# The interface between a nanobody and the acid stress protein IbaG

The target was the bacterial acid stress protein IbaG, with the sequence: MSIGTAEIERLITEAIPGAEVNADTDDGHHYTAVVVAEAFRGKSRVQQHQMVNAALKQVLDSGELHALALKTNAPE

The starting binder was a nanobody (VHH), with the sequence: QVQLVESGGGLVRTGGSLRLSCAASGSISGVTNTKWYRQAPGLQREWIATIMRSGRTLYASSVEGRFTGSRENEETVYLYLNNLEPEDTAVYYCEVIDNKRGVEYWGQGTQVTVSS

Backbone model:
Amino acid sequence: MSIGTAEIERLITEAIPGAEVNADTDDGHHYTAVVVAEAFRGKSRVQQHQMVNAALKQVLDSGELHALALKTNAPE
Amino acid sequence: QVQLVESGGGLVRTGGSLRLSCAASGSISGVTNTKWYRQAPGLQREWIATIMRSGRTLYASSVEGRFTGSRENEETVYLYLNNLEPEDTAVYYCEVIDNKRGVEYWGQGTQVTVSS
């Protein structure tokens, strides 16, 4: 099952206000997401990824999304 | 109802430049990213750039350094295509995403043809 990049971006933006997100996939199964948010400032990479995974929990639990690579940063 | 119009395509020689625009008509209620894709004959659609509402930009490696995106305002985004090569020949599409609703809008595309 493929969720689509627009829905991934919506879920992250809804859960992390002010986040700027670009999700991409070549095959509809393996996704990457670049997430930039002020909320990431001062947090470890693990903490940042946990915040994103929490935003996507429902679709990760359902299996609609099962292959996601993350790149997270605070704004420069 | 949101409608997107791409423009600025055309015929240009190798090494030339074009400016594409993506203009939205109507109200977009959410935070929006504008993404650019291209599709050459017989190939899959390729993501090439994202211009975020803030103006932050991301590029595919195939175009990084040659293409530059900028946001004019909430309704209009430009994509500057520099140092064009025949391999850049494609129909260029913009997509606008309403992040609040998870809905995407697409334009009809603008043709870019690069002659050698």
């Amino acid at each position: 099952m493929s969720i689509g990049t627009a829905e991934i971006e919506r879920l992250i933006t809804e859960a992390i206000p002010g986040a700027e997100v670009n999700a991409d996939t070549d095959d509809g199964h393996h996704y990457t997401a670049v997430v930039v948010a002020e909320a990431f400032r001062g947090k470890s990479r693990v903490q940042q990824h946990q915040m994103v995974n929490a935003a996507l929990k429902q679709v990760l639990d359902s299996g609609e999304l099962h292959a996601l690579a993350l790149k997270t940063n605070a704004p420069e | 109802q949101v409608q997107l119009v791409e423009s600025g395509g055309g015929l240009v020689r190798t090494g030339g430049s074009l400016r594409l625009s993506c203009a939205a008509s109507g109200s977009i209620s959410g935070v929006t990213n504008t993404k650019w894709y291209r599709q050459a004959p017989g190939l899959q659609r390729e993501w090439i750039a994202t211009i975020m509402r803030s103006g932050r930009t991301l590029y595919a490696s195939s175009v990084e350094g040659r293409f530059t995106g900028s946001r004019e305002n909430e309704e209009t985004v430009y994509l500057y295509l520099n140092n064009l090569e025949p391999e850049d020949t494609a129909v260029y599409y913009c997509e606008v995403i309403d992040n609040k609703r998870g809905v995407e809008y697409w334009g009809q595309g603008t043709q870019v043809t690069v002659s050698s």

Residues are numbered sequentially along each chain, without an antibody numbering scheme. All structures and outcomes described here came from computation, and no affinity was measured.

The modelled site on IbaG comprised a helix near the N-terminus, a strand beginning at E20, and part of a second strand. In the binder's first complementarity-determining region (CDR1), N33 and K35 hydrogen-bonded to the target backbone at V21 and A23, respectively, and K35 formed a salt bridge with target E9. In CDR2, T50, M52, S54, R56 and L58 lay along target residues E20 to N22. In CDR3, I97 rested against A6 of the target helix.

Each variant was made from the best design available at that point, termed the reference, and was compared with it. All edits were in the binder, and the starting nanobody served as the first reference.

## CDR2 on the strand and CDR3 beside the helix

The first variant combined M to R at position 52 with R to N at position 56. In the reference, M52 lay against target E20 and V21, while R56 formed a salt bridge with target E20 and touched V36. Predicted binding was diminished by the pair, and the reference was kept. The variant could not be placed reliably on the target. Loss of the salt bridge and burial of a charge at position 52 were both plausible causes, but could not be separated.

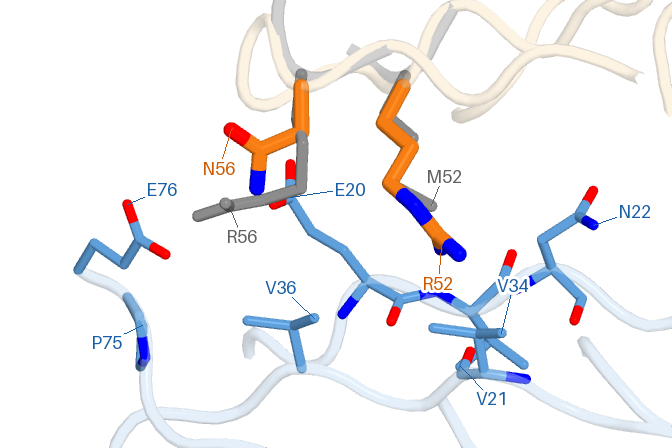
M to R at position 52 and R to N at position 56, laid onto the reference pose near target E20, V21 and V36, with old side chains in gray, new ones in orange and target residues in blue. In every panel, a dashed line is a polar contact in that particular model; the text goes by what most predictions agree on, which may be fewer bonds.

The second variant carried N to D at position 99 and K to N at position 100. Binder N99 had only grazed target E9, R10 and T13, and K100 had grazed target R10. The prediction flagged affinity as lower, and the edits were dropped. No dependable model of the complex emerged. Together the edits made CDR3 more negative, which may have been unfavorable beside target E9.

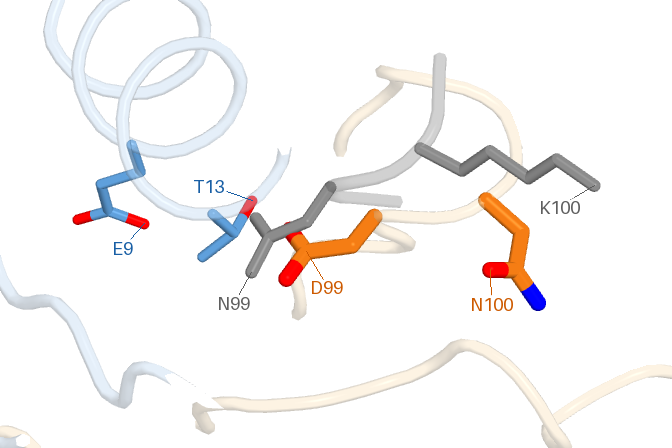
N to D at position 99 and K to N at position 100, shown with target E9 and T13.

Next, S to D at position 54 was paired with G to N at position 102. Binder S54 had hydrogen-bonded to target E20 through both backbone and side chain, whereas G102 lay at the margin of target A6, E7 and R10. With these edits installed, the nanobody was predicted to be an inferior binder, and the reference stood. Its position on the target was uncertain. Repulsion between the aspartate and target E20 was a likely contributor, although the asparagine might also have crowded the helix.

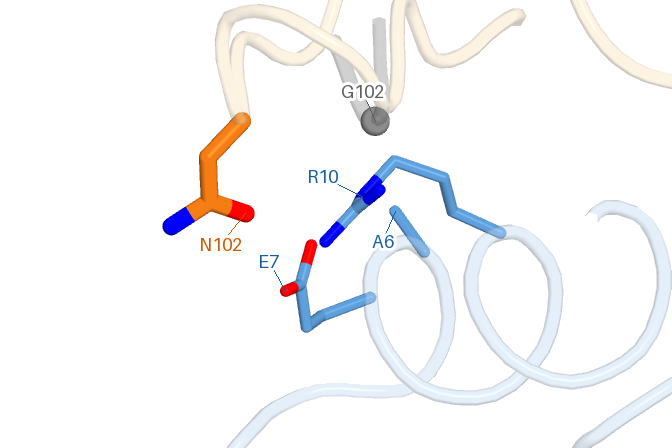
G to N at position 102, laid onto the reference pose beside target A6, E7 and R10.

The fourth variant joined M to F at position 52 with G to A at position 102. The methionine had rested on target E20 and V21, and the glycine had scarcely reached target A6, E7 and R10. The computed verdict was greatly improved binding, and this variant became the reference, with both edits carried forward.

F52 kept the partners of the methionine, while A102 now sat against target A6, E7 and R10. Elsewhere, the binder's framework residue W47 gained contact with target N22, and binder E104 with target A6. A rigid aromatic ring may have covered the strand better than a flexible methionine, and a methyl group may have filled a small gap at the helix without the bulk or polarity of asparagine. Neither edit was tested alone, so the gain could be credited only to the pair.

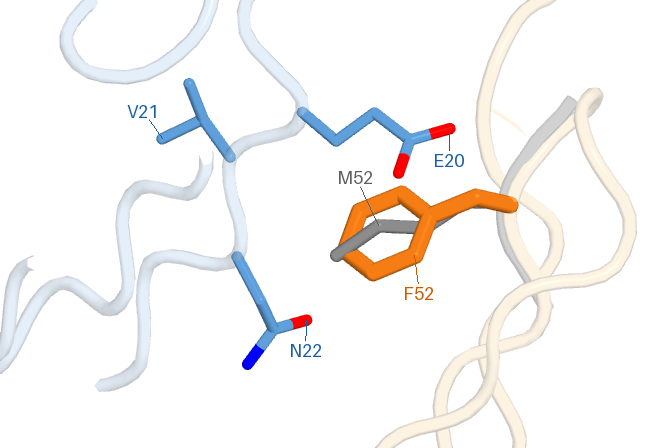
M to F at position 52, shown with target E20, V21 and N22.

On this background, S to D at position 54 was combined with K to R at position 100. The serine had hydrogen-bonded to target E20, and the lysine had brushed target R10. Predicted affinity fell sharply, and neither edit was retained. No convincing bound arrangement was found. Because the edit at position 100 conserved charge, the likelier cause was a carboxylate replacing a hydrogen-bond donor beside target E20. Both variants containing D54 fitted this reading, although neither isolated it.

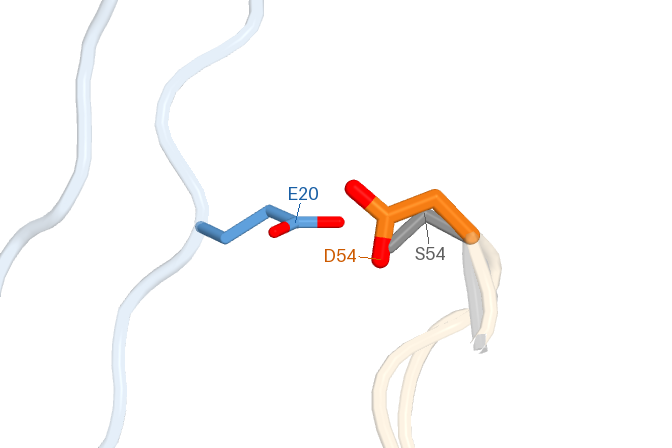
S to D at position 54, laid onto the reference pose beside target E20.

The sixth variant introduced F to H at position 52 and R to N at position 56. Binder F52 had covered target E20 and V21, and R56 had paired with the charge of target E20. The edits left the predicted hold on the target much looser, and were discarded. The new contacts could not be assigned with confidence. Histidine preserves a ring but is more polar, and asparagine is short and uncharged, so packing and electrostatic attraction may both have suffered.

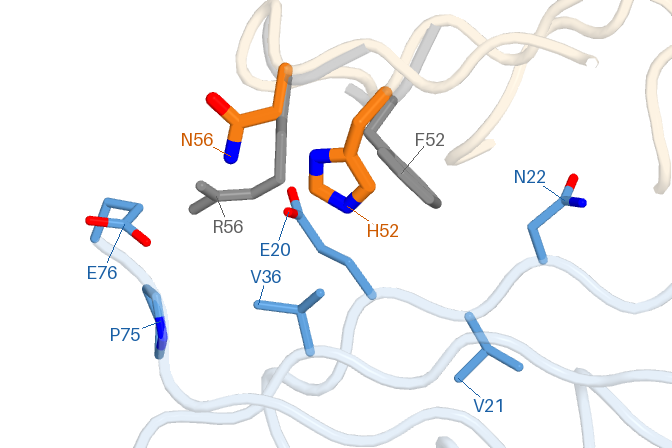
F to H at position 52 and R to N at position 56, laid onto the reference pose near target E20, V21 and V36.

## CDR1 between the helix and the strand

The seventh variant carried K to L at position 35 and N to K at position 99. Binder K35 had linked the carboxylate of target E9 to the backbone of target A23, while N99 only skimmed the helix. Modelled binding was greatly diminished, and the reference was unchanged. The complex had no reliable geometry. Leucine can make neither of the lysine's polar interactions, and a new lysine at position 99 apparently did not compensate.

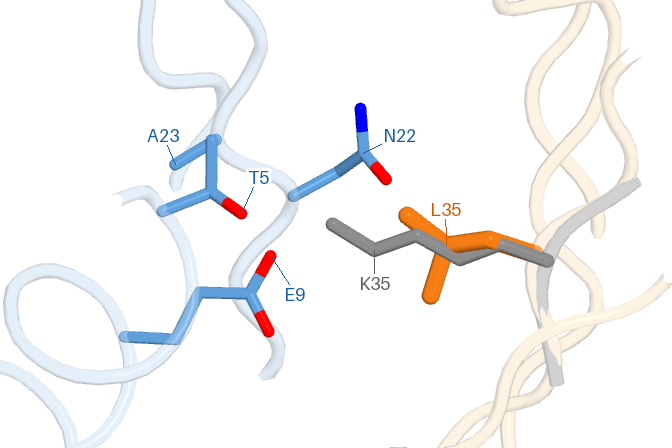
K to L at position 35, laid onto the reference pose near target T5, E9, N22 and A23.

The single edit K to Y at position 35 replaced the same partner of target E9 and A23. Affinity was flagged in the prediction as far lower, and the lysine was kept. Again the binder could not be positioned with confidence. Tyrosine can donate a hydrogen bond, but it is bulky and neutral. Together with the leucine variant, this suggested a need for a slender, positively charged side chain.

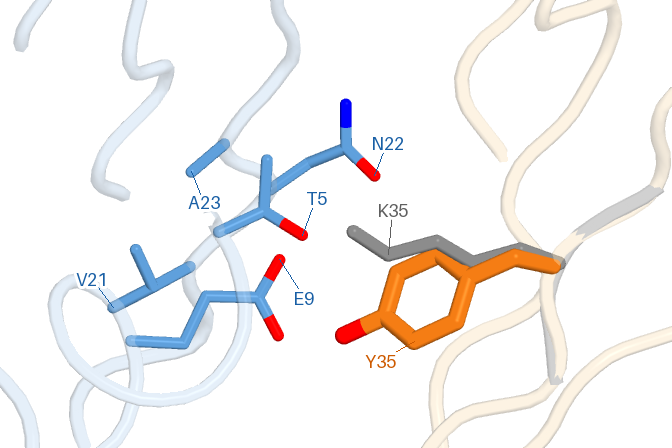
K to Y at position 35, laid onto the reference pose near target E9, N22 and A23.

The edit N to Y at position 33 replaced a residue that had hydrogen-bonded to the backbone of target V21. With tyrosine installed, the nanobody was predicted to be a roughly equivalent binder, and it did not displace the reference. Y33 lay against target E9 and hydrogen-bonded to it. Binder R56 and N99 gained packing against target E20 and R10, respectively, while binder L58, A102 and E104 lost theirs against target N22, R10 and A6. These gains and losses appeared to offset one another.

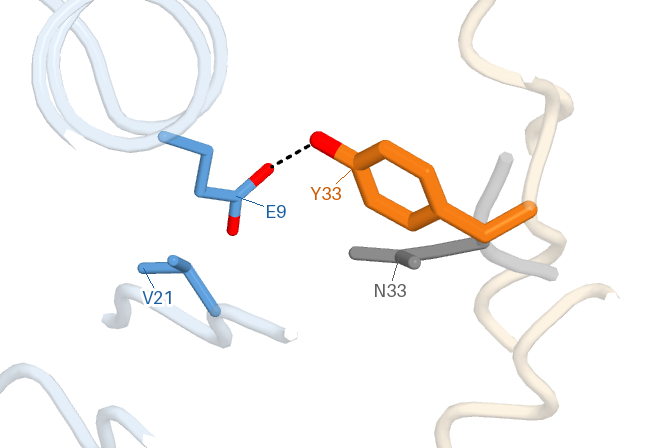
N to Y at position 33, shown with target E9 and V21.

## CDR2 around target V21 and N22

The edit F to Y at position 52 added a hydroxyl to the ring lying on target E20 and V21. The computed verdict was reduced binding, so phenylalanine stayed. Y52 touched the same residues, and binder R56 gained packing against target E20, so the contacts did not explain the decline. One possibility was the cost of removing water from a hydroxyl that found no hydrogen-bond partner on the target.

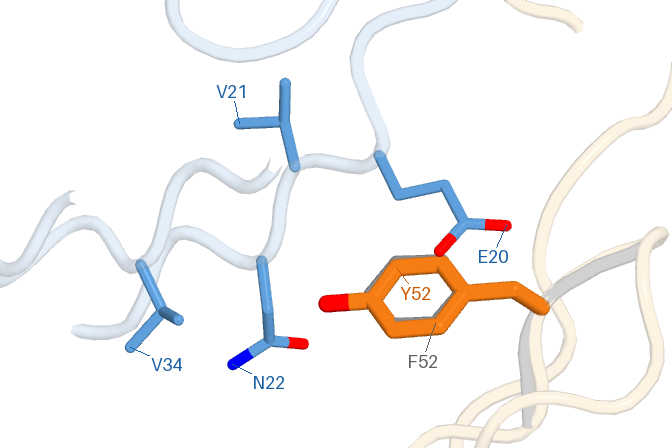
F to Y at position 52, shown with target E20, V21, N22 and V34.

The next edit was L to N at position 58, where the leucine had rested against target N22 and V34. Predicted affinity dropped steeply, and the edit was set aside. No trustworthy pose was obtained. Asparagine is close to leucine in size but polar, which suggested that nonpolar surface mattered here, particularly opposite the target valine.

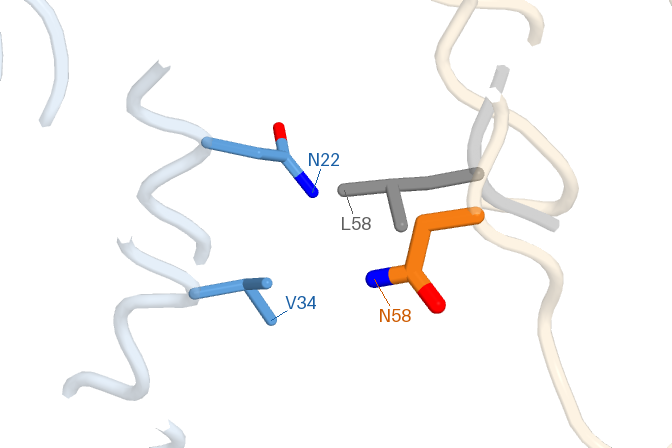
L to N at position 58, shown with target N22 and V34.

The edit T to Q at position 50 lengthened a side chain that both touched target N22 and hydrogen-bonded to it. It left the expected grip on IbaG far looser than that of the reference, which was retained. The binding mode was unresolved. Since glutamine can also form hydrogen bonds, the difficulty was probably geometric, with too little room for a longer side chain against the strand.

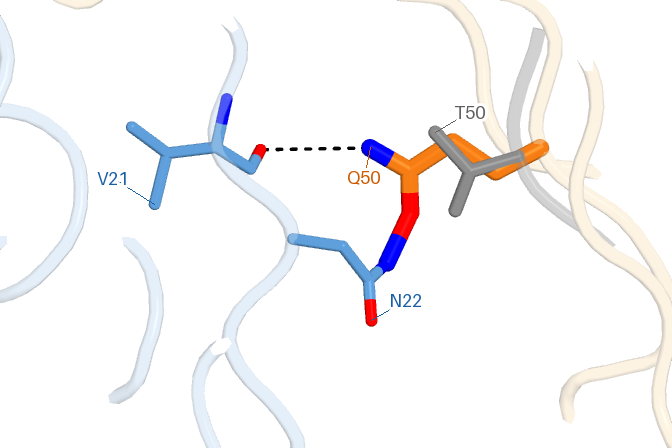
T to Q at position 50, shown with target V21 and N22.

## Contacts from target A6 across to E20

The edit I to T at position 97 was examined at a CDR3 site that had been in contact with target A6. Predicted binding was enhanced by it, and the variant became the reference, carrying T97 alongside F52 and A102. The threonine still lay against target A6 and showed no new hydrogen bond to the target, so its contacts did not account for the gain. A smaller, more polar side chain with the same branching may have been better accommodated near charged target E9.

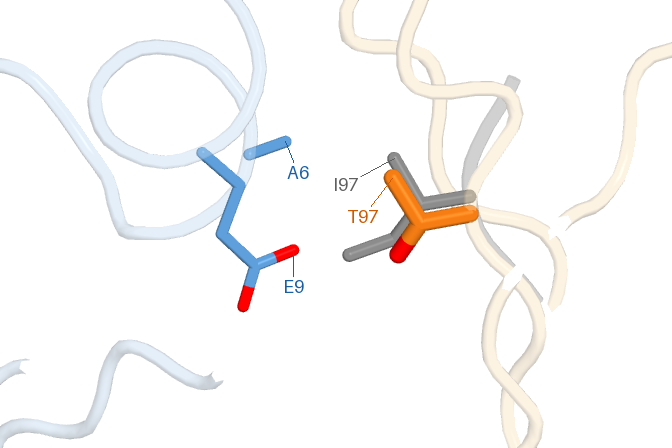
I to T at position 97, shown with target A6 and E9.

The following variant combined T to Y at position 32 with F to A at position 52. Binder T32 had made no consistent contact with the target, whereas F52 covered target E20 and V21. The calculation flagged a large fall in affinity, and both edits were rejected. The variant had no well-defined placement. Removing the ring plausibly left a gap over the strand, although an effect of the bulky tyrosine on CDR1 could not be excluded.

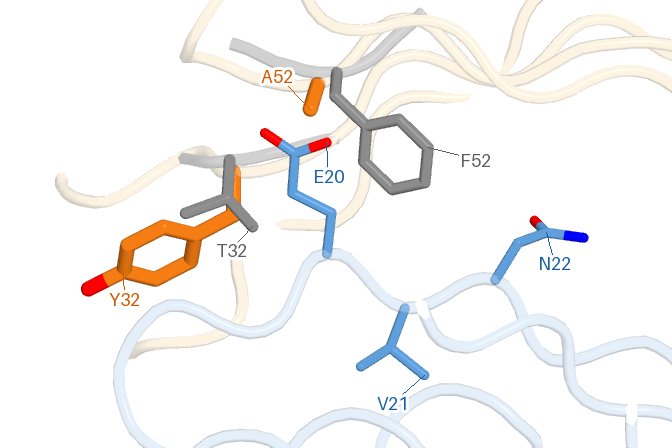
F to A at position 52 and T to Y at position 32, shown with target E20, V21 and N22.

The edit N to Y at position 33 was then made in the T97 background, where the asparagine still bonded to the backbone of target V21. With it installed, the nanobody was predicted to be a far inferior binder, and N33 was kept. As before, Y33 touched and hydrogen-bonded to target E9. Binder K35 and N99 gained hydrogen bonds to target N22 and T13, respectively, but binder T50 and L58 lost packing against target N22, and R56 against target V36.

The tyrosine may therefore have shifted CDR2 away from the strands. The same edit had been about neutral with isoleucine at position 97, which suggested that its effect depended on the surrounding residues.

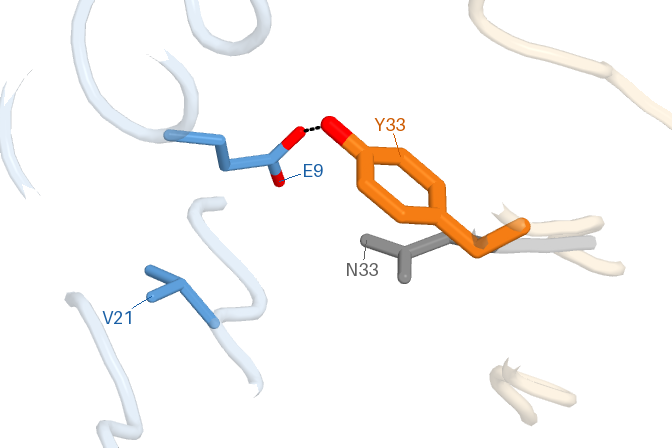
N to Y at position 33, drawn beside target E9 and V21.

The edit R to V at position 56 replaced the arginine that formed a salt bridge with target E20 and lay against target V36. The computed verdict was greatly reduced binding, and the reference stood. No bound structure could be assigned reliably. Valine lacks both the charge and the reach of arginine, as did the asparagine in the earlier paired edits, so one or both properties probably mattered.

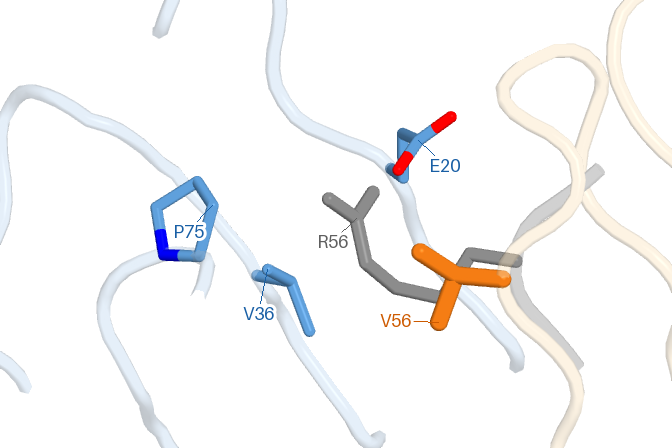
R to V at position 56, shown with target E20, V36 and P75.

## The interface as a whole

The best design combined M to F at position 52, I to T at position 97 and G to A at position 102. It was predicted to bind far better than the starting nanobody, although its modelled interface was only moderately confident.

Its sequence was: QVQLVESGGGLVRTGGSLRLSCAASGSISGVTNTKWYRQAPGLQREWIATIFRSGRTLYASSVEGRFTGSRENEETVYLYLNNLEPEDTAVYYCEVTDNKRAVEYWGQGTQVTVSS

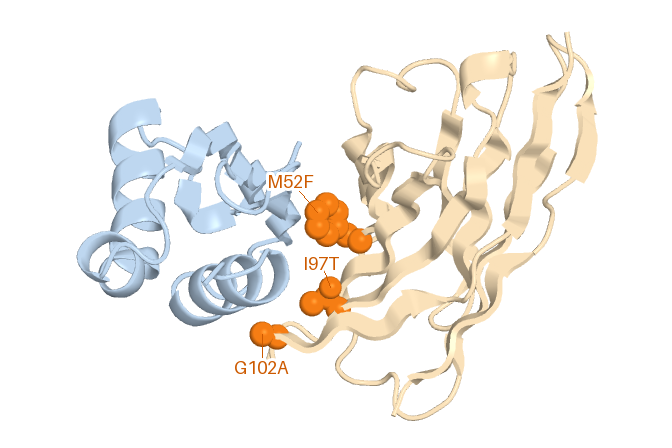
The final complex, with the target in pale blue, the binder in pale orange and the side chains that differ from the start as orange spheres.

The predictions favored a binder that met the target's acidic residues with positive charges and hydrogen-bond donors: K35 opposite target E9, and R56 and S54 opposite target E20. Along the strands, they favored a compact hydrogen-bonding threonine at binder position 50, a nonpolar aromatic ring at 52 and an aliphatic leucine at 58, with N33 bonding to the target backbone. Against the helix, the small binder residues T97 and A102 were preferred, the latter introduced only together with F52. Binder W47 and E104 added contacts with the strand and helix, respectively, but were never varied.

The predictions disfavored removing the positive charge at binder position 35 or 56, lengthening the side chain at 50, adding polarity at 52 or 58, and combining Y33 with T97. On the weaker evidence of paired edits, they also argued against a small residue at 52, an aspartate at 54, an asparagine at 102 and a more negative CDR3.